Designing a minibinder against a Crp-type helix-turn-helix protein

The target was an HTH Crp-type domain-containing protein from Methylobacterium platani, possibly represented here by a single domain.

Target sequence: MGRRSAGASVAHLFCELYLKLEVVGLARDHTYQLPLTQQDVGDARGLSNVHVNRVLRDLRESGLISWRRGGLEITDWQELAKLCDFDPTYLHLDRGAT

Starting binder, 66 residues: GPEEEEAARKFDELLEKALKEPTPEHLRELEELARSIPRRFPNSPELRSKLVAGLVKAIVVFSRAR

Modelled complex:
Amino acid sequence: MGRRSAGASVAHLFCELYLKLEVVGLARDHTYQLPLTQQDVGDARGLSNVHVNRVLRDLRESGLISWRRGGLEITDWQELAKLCDFDPTYLHLDRGAT
Amino acid sequence: GPEEEEAARKFDELLEKALKEPTPEHLRELEELARSIPRRFPNSPELRSKLVAGLVKAIVVFSRAR
């Protein structure tokens, strides 16, 4: 029942992608290439095309992301991470710290 | 050059493995190679774009499997 909202689910994917790319040196400044369609994002999070399009519009209009020409920018990291209750500390193990 | 092409072929091989069988081990192998390649070939924007596109796809596929 009480699953993460659709907006939080998509936000979490964008935050996770950023950190995983950043730790391997392939993203910086909260910006990365995202060569996916909106349908691909919906499929990844179990959302219909209509629902994911609405979610993405809302994230963009709230000033949290910009997604154009295959590039995704997280324009407000703190607010996007807050929306999905994202905790980046769980990824420190993947950065090669023992 | 030929070293860049071999690195690209190795990345494609690991990417195909990760997409076909999305396990943490296969994703980790792909990520390790992707970490090393930009250091070895810092002036290859085509290779960098390939790495990002492949990793994004693999991470998304791995995310679906969960």
């Amino acid at each position: 029942m009480g699953r993460r909202s659709a907006g939080a689910s998509v936000a979490h994917l964008f935050c996770e992608l950023y950190l995983k790319l950043e730790v391997v040196g392939l993203a910086r400044d909260h910006t990365y290439q995202l060569p996916l369609t909106q349908q691909d994002v919906g499929d990844a999070r179990g959302l219909s095309n209509v629902h994911v399009n609405r979610v993405l519009r809302d994230l963009r209009e709230s000033g949290l992301i910009s997604w154009r020409r295959g590039g995704l920018e997280i324009t407000d990291w703190q607010e996007l991470a807050k929306l999905c209750d994202f905790d980046p500390t769980y990824l420190h193990l993947d950065r090669g710290a023992t | 050059g030929p070293e860049e092409e071999e690195a690209a072929r190795k990345f494609d091989e690991l990417l195909e493995k990760a997409l076909k069988e999305p396990t943490p081990e296969h994703l980790r192998e792909l990520e390790e190679l992707a970490r090393s390649i930009p250091r070895r070939f810092p002036n290859s924007p085509e290779l960098r774009s390939k790495l990002v596109a492949g990793l994004v796809k693999a991470i998304v596929v791995f995310s679906r499997a969960r």

The target's site comprised a helical stretch from Leu13 to Val24, the adjoining Gly25 and Leu26, a strand and loop from Gln33 to Leu36, and helical residues Asp43 to Arg45. The binder met it with helices 2 and 3. All structures and outcomes were computed, and none was measured experimentally. Each step made changes to the binder that was the current lead, initially the starting design.

Step 1. Helix 3 received lysine in place of Ile59, which had rested against target Leu17 and Lys20, and arginine in place of Val60, which had touched target Ala44. Predicted binding was far weaker, and the starting design remained the lead. No reliable binding pose emerged. Long, positively charged side chains probably suited this largely nonpolar patch poorly, especially beside the target's own Lys20.

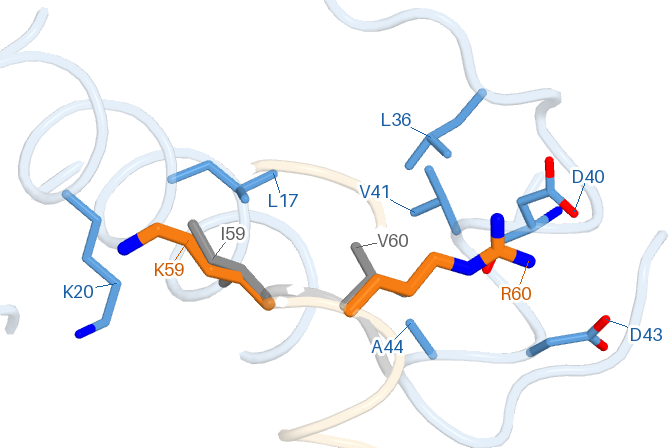
Lys59 and Arg60, overlaid on the starting pose near target Leu17, Lys20 and Ala44, with old side chains gray, new ones orange and target residues blue. In every panel, a dashed line is a polar contact in that particular model; the description keeps to bonds found in a majority of the models.

Step 2. The changes were methionine in place of Arg35, valine in place of Arg48 and serine in place of Val52. The arginines had hydrogen-bonded to the target backbone at Val23 and Gly25, respectively, and Val52 had touched target Leu26 and Gln33. Predicted affinity decreased sharply, and the changes were dropped. Met35 still met target Val24, but both backbone bonds vanished, as did the one from binder Ser63 to target Arg45. Val48 only grazed target Leu26 and Ser52 left it, so uncovering that leucine may have contributed.

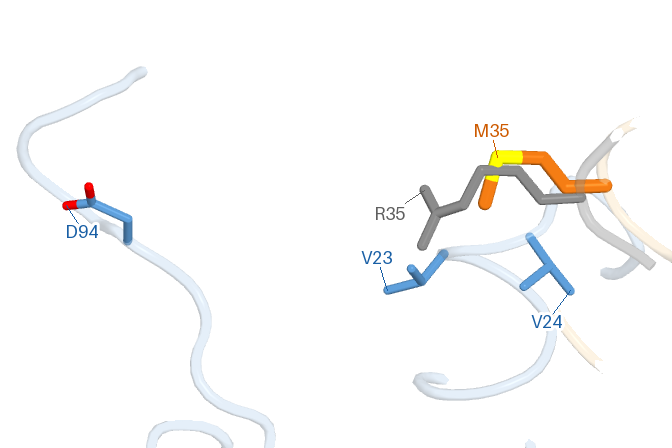
Methionine in place of Arg35, near target Val23 and Val24.

Step 3. Helix 3 took histidine in place of Arg48, the partner of target Gly25 and Leu26, and alanine in place of Ser63, which had hydrogen-bonded to target Arg45. The modelled interaction was about as strong as before, and the lead stood. Both hydrogen bonds were lost, but His48 still lay against target Leu26, joined by binder Pro38. Neither bond appeared essential.

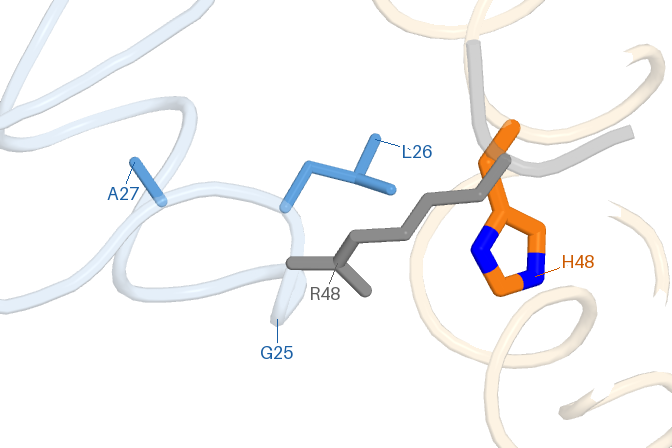
Histidine in place of Arg48, beside target Gly25 and Leu26.

Step 4. This variant had glycine in place of Ala53, which had brushed target Pro35, and glutamate in place of Arg64, which had leaned on target Ala44. Predicted affinity was essentially unchanged, and neither change was kept. The contacts also persisted, suggesting that charge mattered little at position 64.

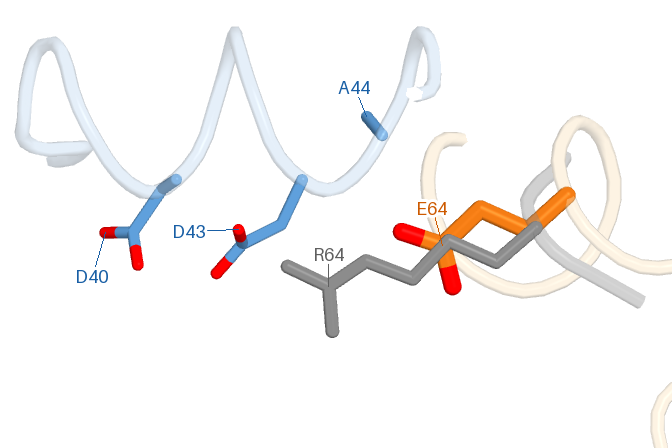
Glutamate in place of Arg64, near target Asp40, Asp43 and Ala44.

Step 5. Next came asparagine in place of Val52, which had sat against target Leu26 and Gln33, and lysine in place of Arg64, beside target Ala44. Predicted binding was stronger, and this became the current lead. Asn52 hydrogen-bonded to the backbone of target Gln33, while Lys64 kept the old contact and binder Arg35 lost its bond to target Val23. A short amide can satisfy exposed backbone groups on a strand, making Asn52 the likelier contributor, although it was not tested alone.

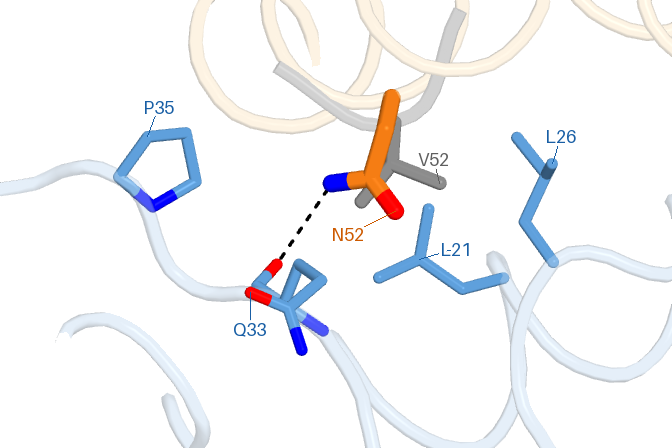
Asparagine in place of Val52, near target Leu26 and Gln33.

Step 6. Helix 3 was given asparagine in place of Arg48, glutamine in place of Asn52 and leucine in place of Ala53. The old residues had bonded to target Gly25, bonded to target Gln33 and brushed target Pro35, respectively. The variant was a poorer predicted binder and was set aside. Gln52 bonded to the backbone of target Leu26 and Gln33, and Leu53 covered target Pro35, but Asn48 lost the Gly25 bond. Binder Val56 left target Pro35 and Leu36, and binder Val60 left target Ala44. The added bulk may have displaced the helix.

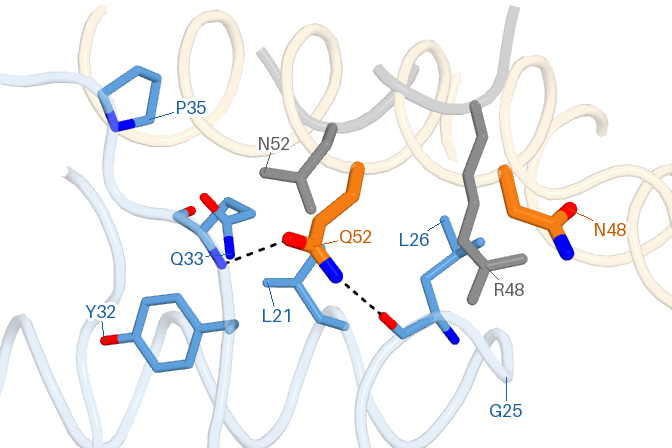
Glutamine in place of Asn52 and asparagine in place of Arg48, near target Gly25, Leu26 and Gln33.

Step 7. The binder took aspartate in place of Glu31, methionine in place of Leu51 and glycine in place of Ser63. Glu31, on helix 2, had formed a salt bridge with target Lys20, Leu51 had grazed target Leu26, and Ser63 had bonded to target Arg45. Predicted affinity decreased, so the lead was retained. Met51 met target Leu26 more fully, but the shorter Asp31 lost the bridge and Gly63 had no lasting contact. These losses, or glycine's tendency to loosen helices, may have been responsible.

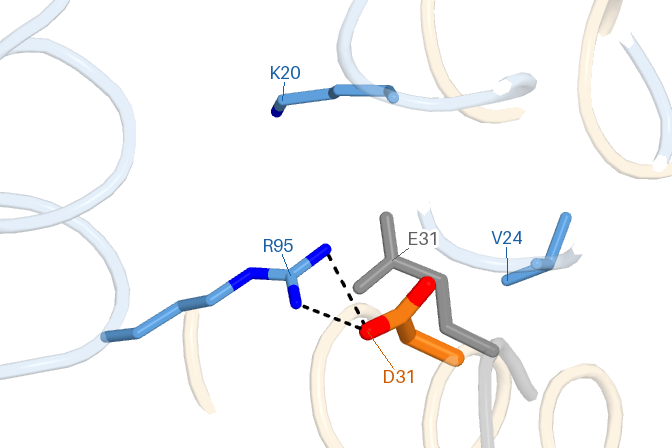
Aspartate in place of Glu31, near target Lys20 and Val24.

Step 8. The changes were glutamate in place of Asn52, alanine in place of Val56 and isoleucine in place of Val60. The originals had engaged target Gln33, target Pro35 and Leu36, and target Ala44, respectively. The modelled interaction became much weaker, and the variant was discarded. Glu52 made no backbone bond, Ala56 only skimmed nearby leucines, and Ile60 shifted to target Leu13, Leu17 and Leu36. Losing the bond while shrinking a central hydrophobic side chain was a plausible cause.

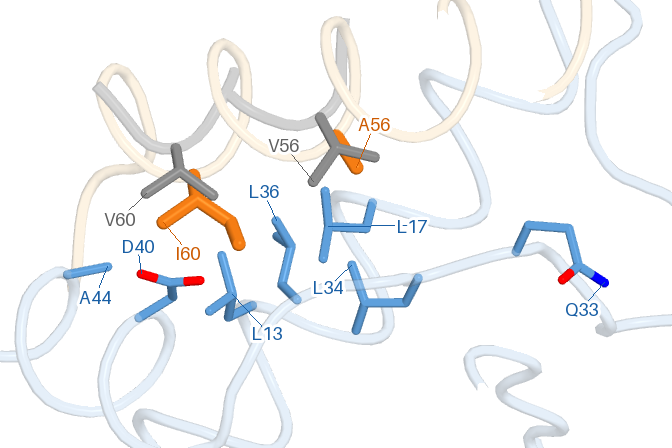
Alanine in place of Val56 and isoleucine in place of Val60, near target Leu17, Leu36 and Ala44.

Step 9. Helix 3 carried arginine in place of Asn52, the partner of target Gln33, and isoleucine in place of Leu55, which had rested on target Leu21. The pair was predicted to destabilize the complex greatly and was not kept. Ile55 still reached target Leu21, but Arg52 touched target Leu26 instead of Gln33. Binder Arg48 lost its backbone bond and binder Val60 its contact with target Ala44, suggesting that the helix sat differently.

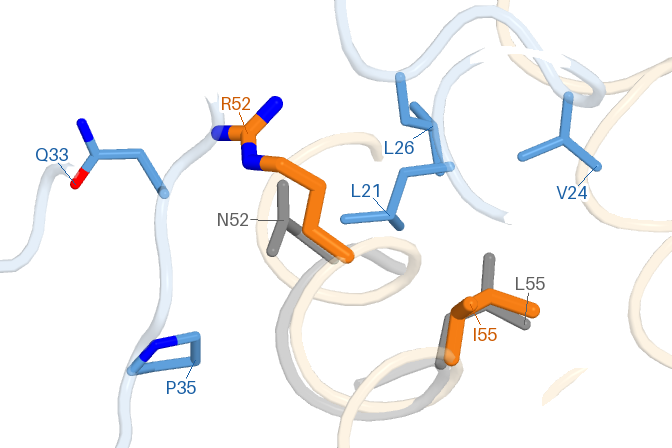
Arginine in place of Asn52 and isoleucine in place of Leu55, near target Leu21, Leu26 and Gln33.

Step 10. This step introduced isoleucine in place of Arg35, which had touched target Val24, and glutamate in place of Leu51, at the fringe of target Leu26. Predicted binding hardly moved, and the lead stayed. Both positions kept their contacts. Binder Glu31 lost its salt bridge and binder Leu55 left target Leu21, perhaps offset by a new bond from binder Arg48 to the backbone of target Val24.

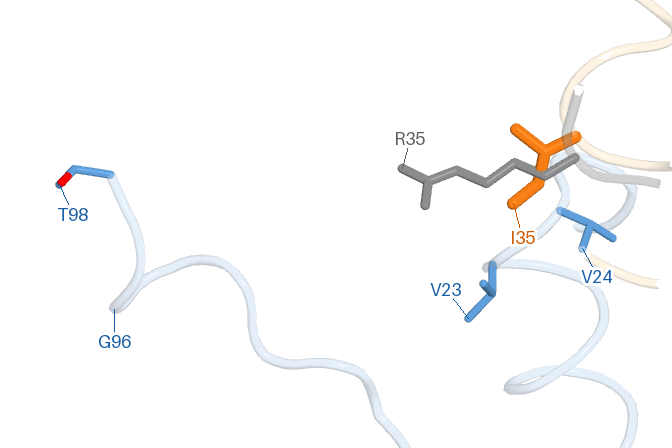
Isoleucine in place of Arg35, beside target Val23 and Val24.

Step 11. The variant had valine in place of Leu55, next to target Leu21, and leucine in place of the terminal Arg66, which had formed a salt bridge with target Glu16. Predicted binding was weaker, and both changes were dropped. Val55 still touched target Leu21, whereas Leu66 found no regular partner. Valine, shorter than leucine and less suited to helices, may have fitted less well, but its effect could not be separated from that of the lost bridge.

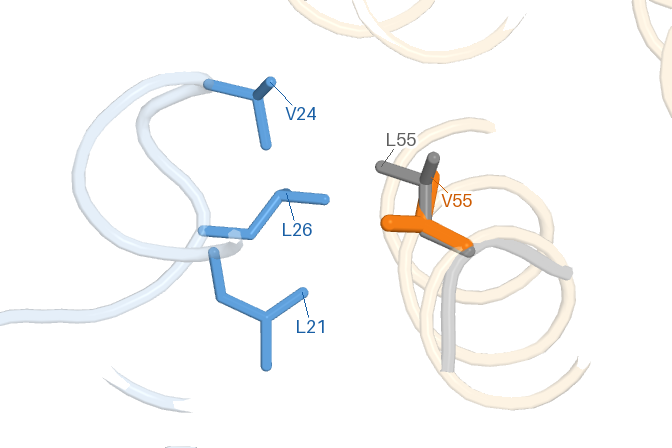
Valine in place of Leu55, near target Leu21, Val24 and Leu26.

Step 12. Helix 3 received proline in place of Leu55, serine in place of Ile59 and alanine in place of Ser63, altering the partners of target Leu21, Leu17 and Lys20, and Arg45. Predicted affinity decreased steeply, leaving the lead as it was. The complex could not be modelled reliably. Since Ala63 had been tolerated in step 3, the likelier causes were proline disrupting the helix and serine removing hydrophobic bulk.

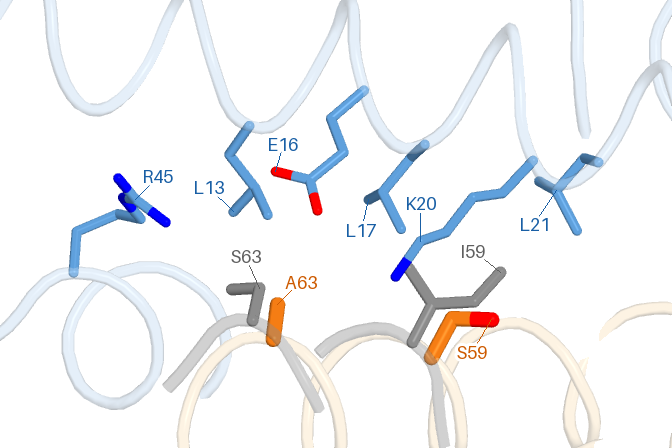
Serine in place of Ile59 and alanine in place of Ser63, near target Leu17, Lys20 and Arg45.

Step 13. The binder's end was given aspartate in place of Ser63, which had bonded to target Arg45, and glutamine in place of Arg66, which had paired with target Glu16. Predicted affinity increased, and the variant became the current lead. Gln66 made no persistent contact, and Asp63 lay near target Glu16, another negative charge. The contacts did not explain the gain.

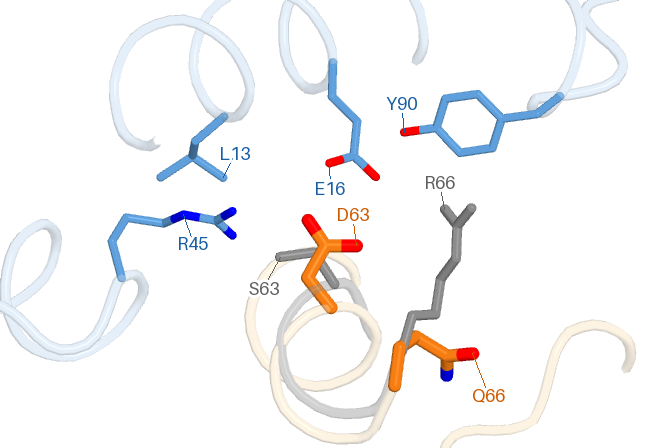
Aspartate in place of Ser63 and glutamine in place of Arg66, near target Glu16 and Arg45.

Step 14. Helix 2 took tyrosine in place of Leu33, which had no regular target partner, and valine in place of Pro38, which had grazed target Val24 and Leu26. Helix 3 took isoleucine in place of Val60, against target Ala44. Together these were predicted to stabilize the complex, and all were carried forward. Tyr33 stayed off the interface, Val38 settled against target Gly25 and Leu26, and Ile60 retained the Ala44 contact. Binder Leu55 and Val56 also reached target Val24 and Leu34, respectively, while binder Lys64 left target Ala44. Broader nonpolar contact and removal of a helical proline may both have helped.

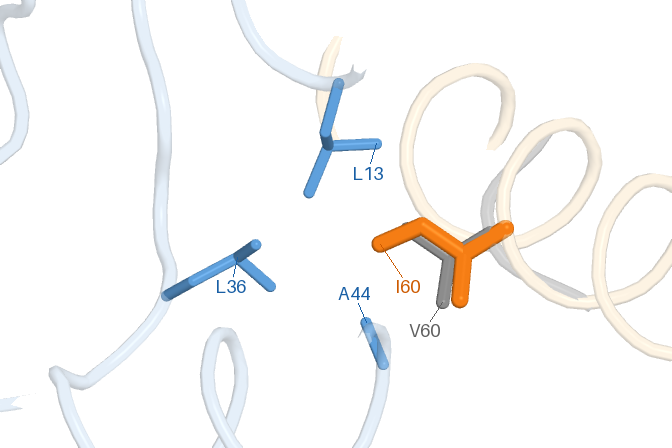
Isoleucine in place of Val60, near target Leu13, Leu36 and Ala44.

Step 15. The changes were lysine in place of Leu51, which had skimmed target Leu26, and serine in place of Asp63, near target Glu16. The result was a much poorer predicted binder, and the lead held. Both new residues made only faint contact, and Ser63 did not regain its bond to target Arg45. Binder Arg48, Val56 and Ile59 lost contacts with target Gly25, Leu34 and Glu16, respectively. Because glutamate had been tolerated at position 51, repulsion between binder Lys51 and Arg48 was one possibility, loss of Asp63 another.

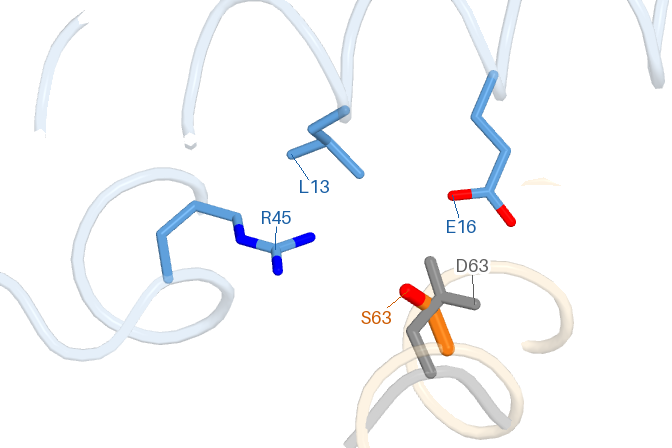
Serine in place of Asp63, near target Glu16 and Arg45.

Step 16. Helix 3 had threonine in place of Arg48, which had engaged target Gly25 and Leu26, and lysine in place of Ala53, at the edge of target Pro35. Predicted affinity stayed about level, and the lead was unchanged. Thr48 lost the backbone bond and only brushed target Leu26, but Lys53 lay against target Pro35, possibly compensating.

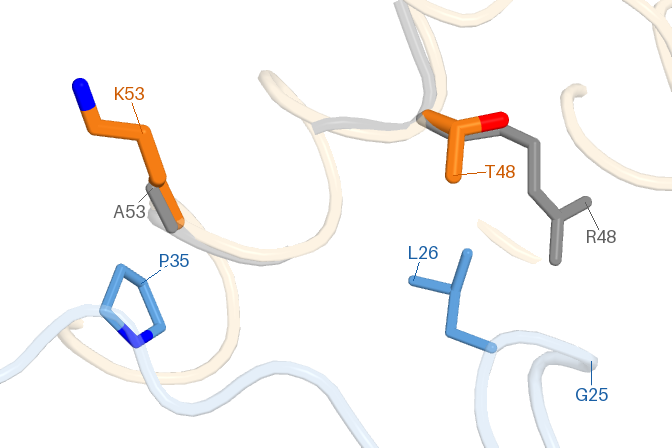
Threonine in place of Arg48 and lysine in place of Ala53, near target Gly25, Leu26 and Pro35.

The best design came from step 14 and combined Tyr33, Val38, Asn52, Ile60, Asp63, Lys64 and Gln66. It was a far better predicted binder than the starting design, with a confidently modelled interface.

Final sequence: GPEEEEAARKFDELLEKALKEPTPEHLRELEEYARSIVRRFPNSPELRSKLNAGLVKAIIVFDKAQ

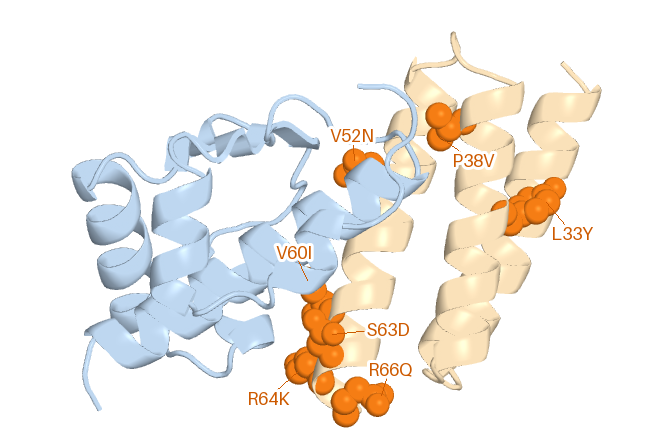
The final complex, with the target pale blue, the binder pale orange and side chains differing from the start as orange spheres.

The predictions favored a hydrophobic face on binder helix 3: Leu55 against target Leu21 and Val24, Val56 against target Leu34 and Leu36, Ile59 against target Leu17 and Lys20, and isoleucine or valine at position 60 against target Ala44. Around this core they favored a short amide, Asn52, bonded to the backbone of target Gln33, and nonpolar Val38 over target Gly25 and Leu26. Binder Glu31 and Arg48 supplied polar links to target Lys20 and Gly25, though each link could be lost without a predicted penalty. Asp63 with Gln66 was preferred for unclear reasons, while binder positions 35, 53 and 64 accepted quite different side chains. Because changes always came in groups, individual preferences remained inferences. The predictions argued against charge, proline or smaller side chains in the hydrophobic core, against replacing Asn52 with longer or charged residues, and against combining Lys51 with Ser63.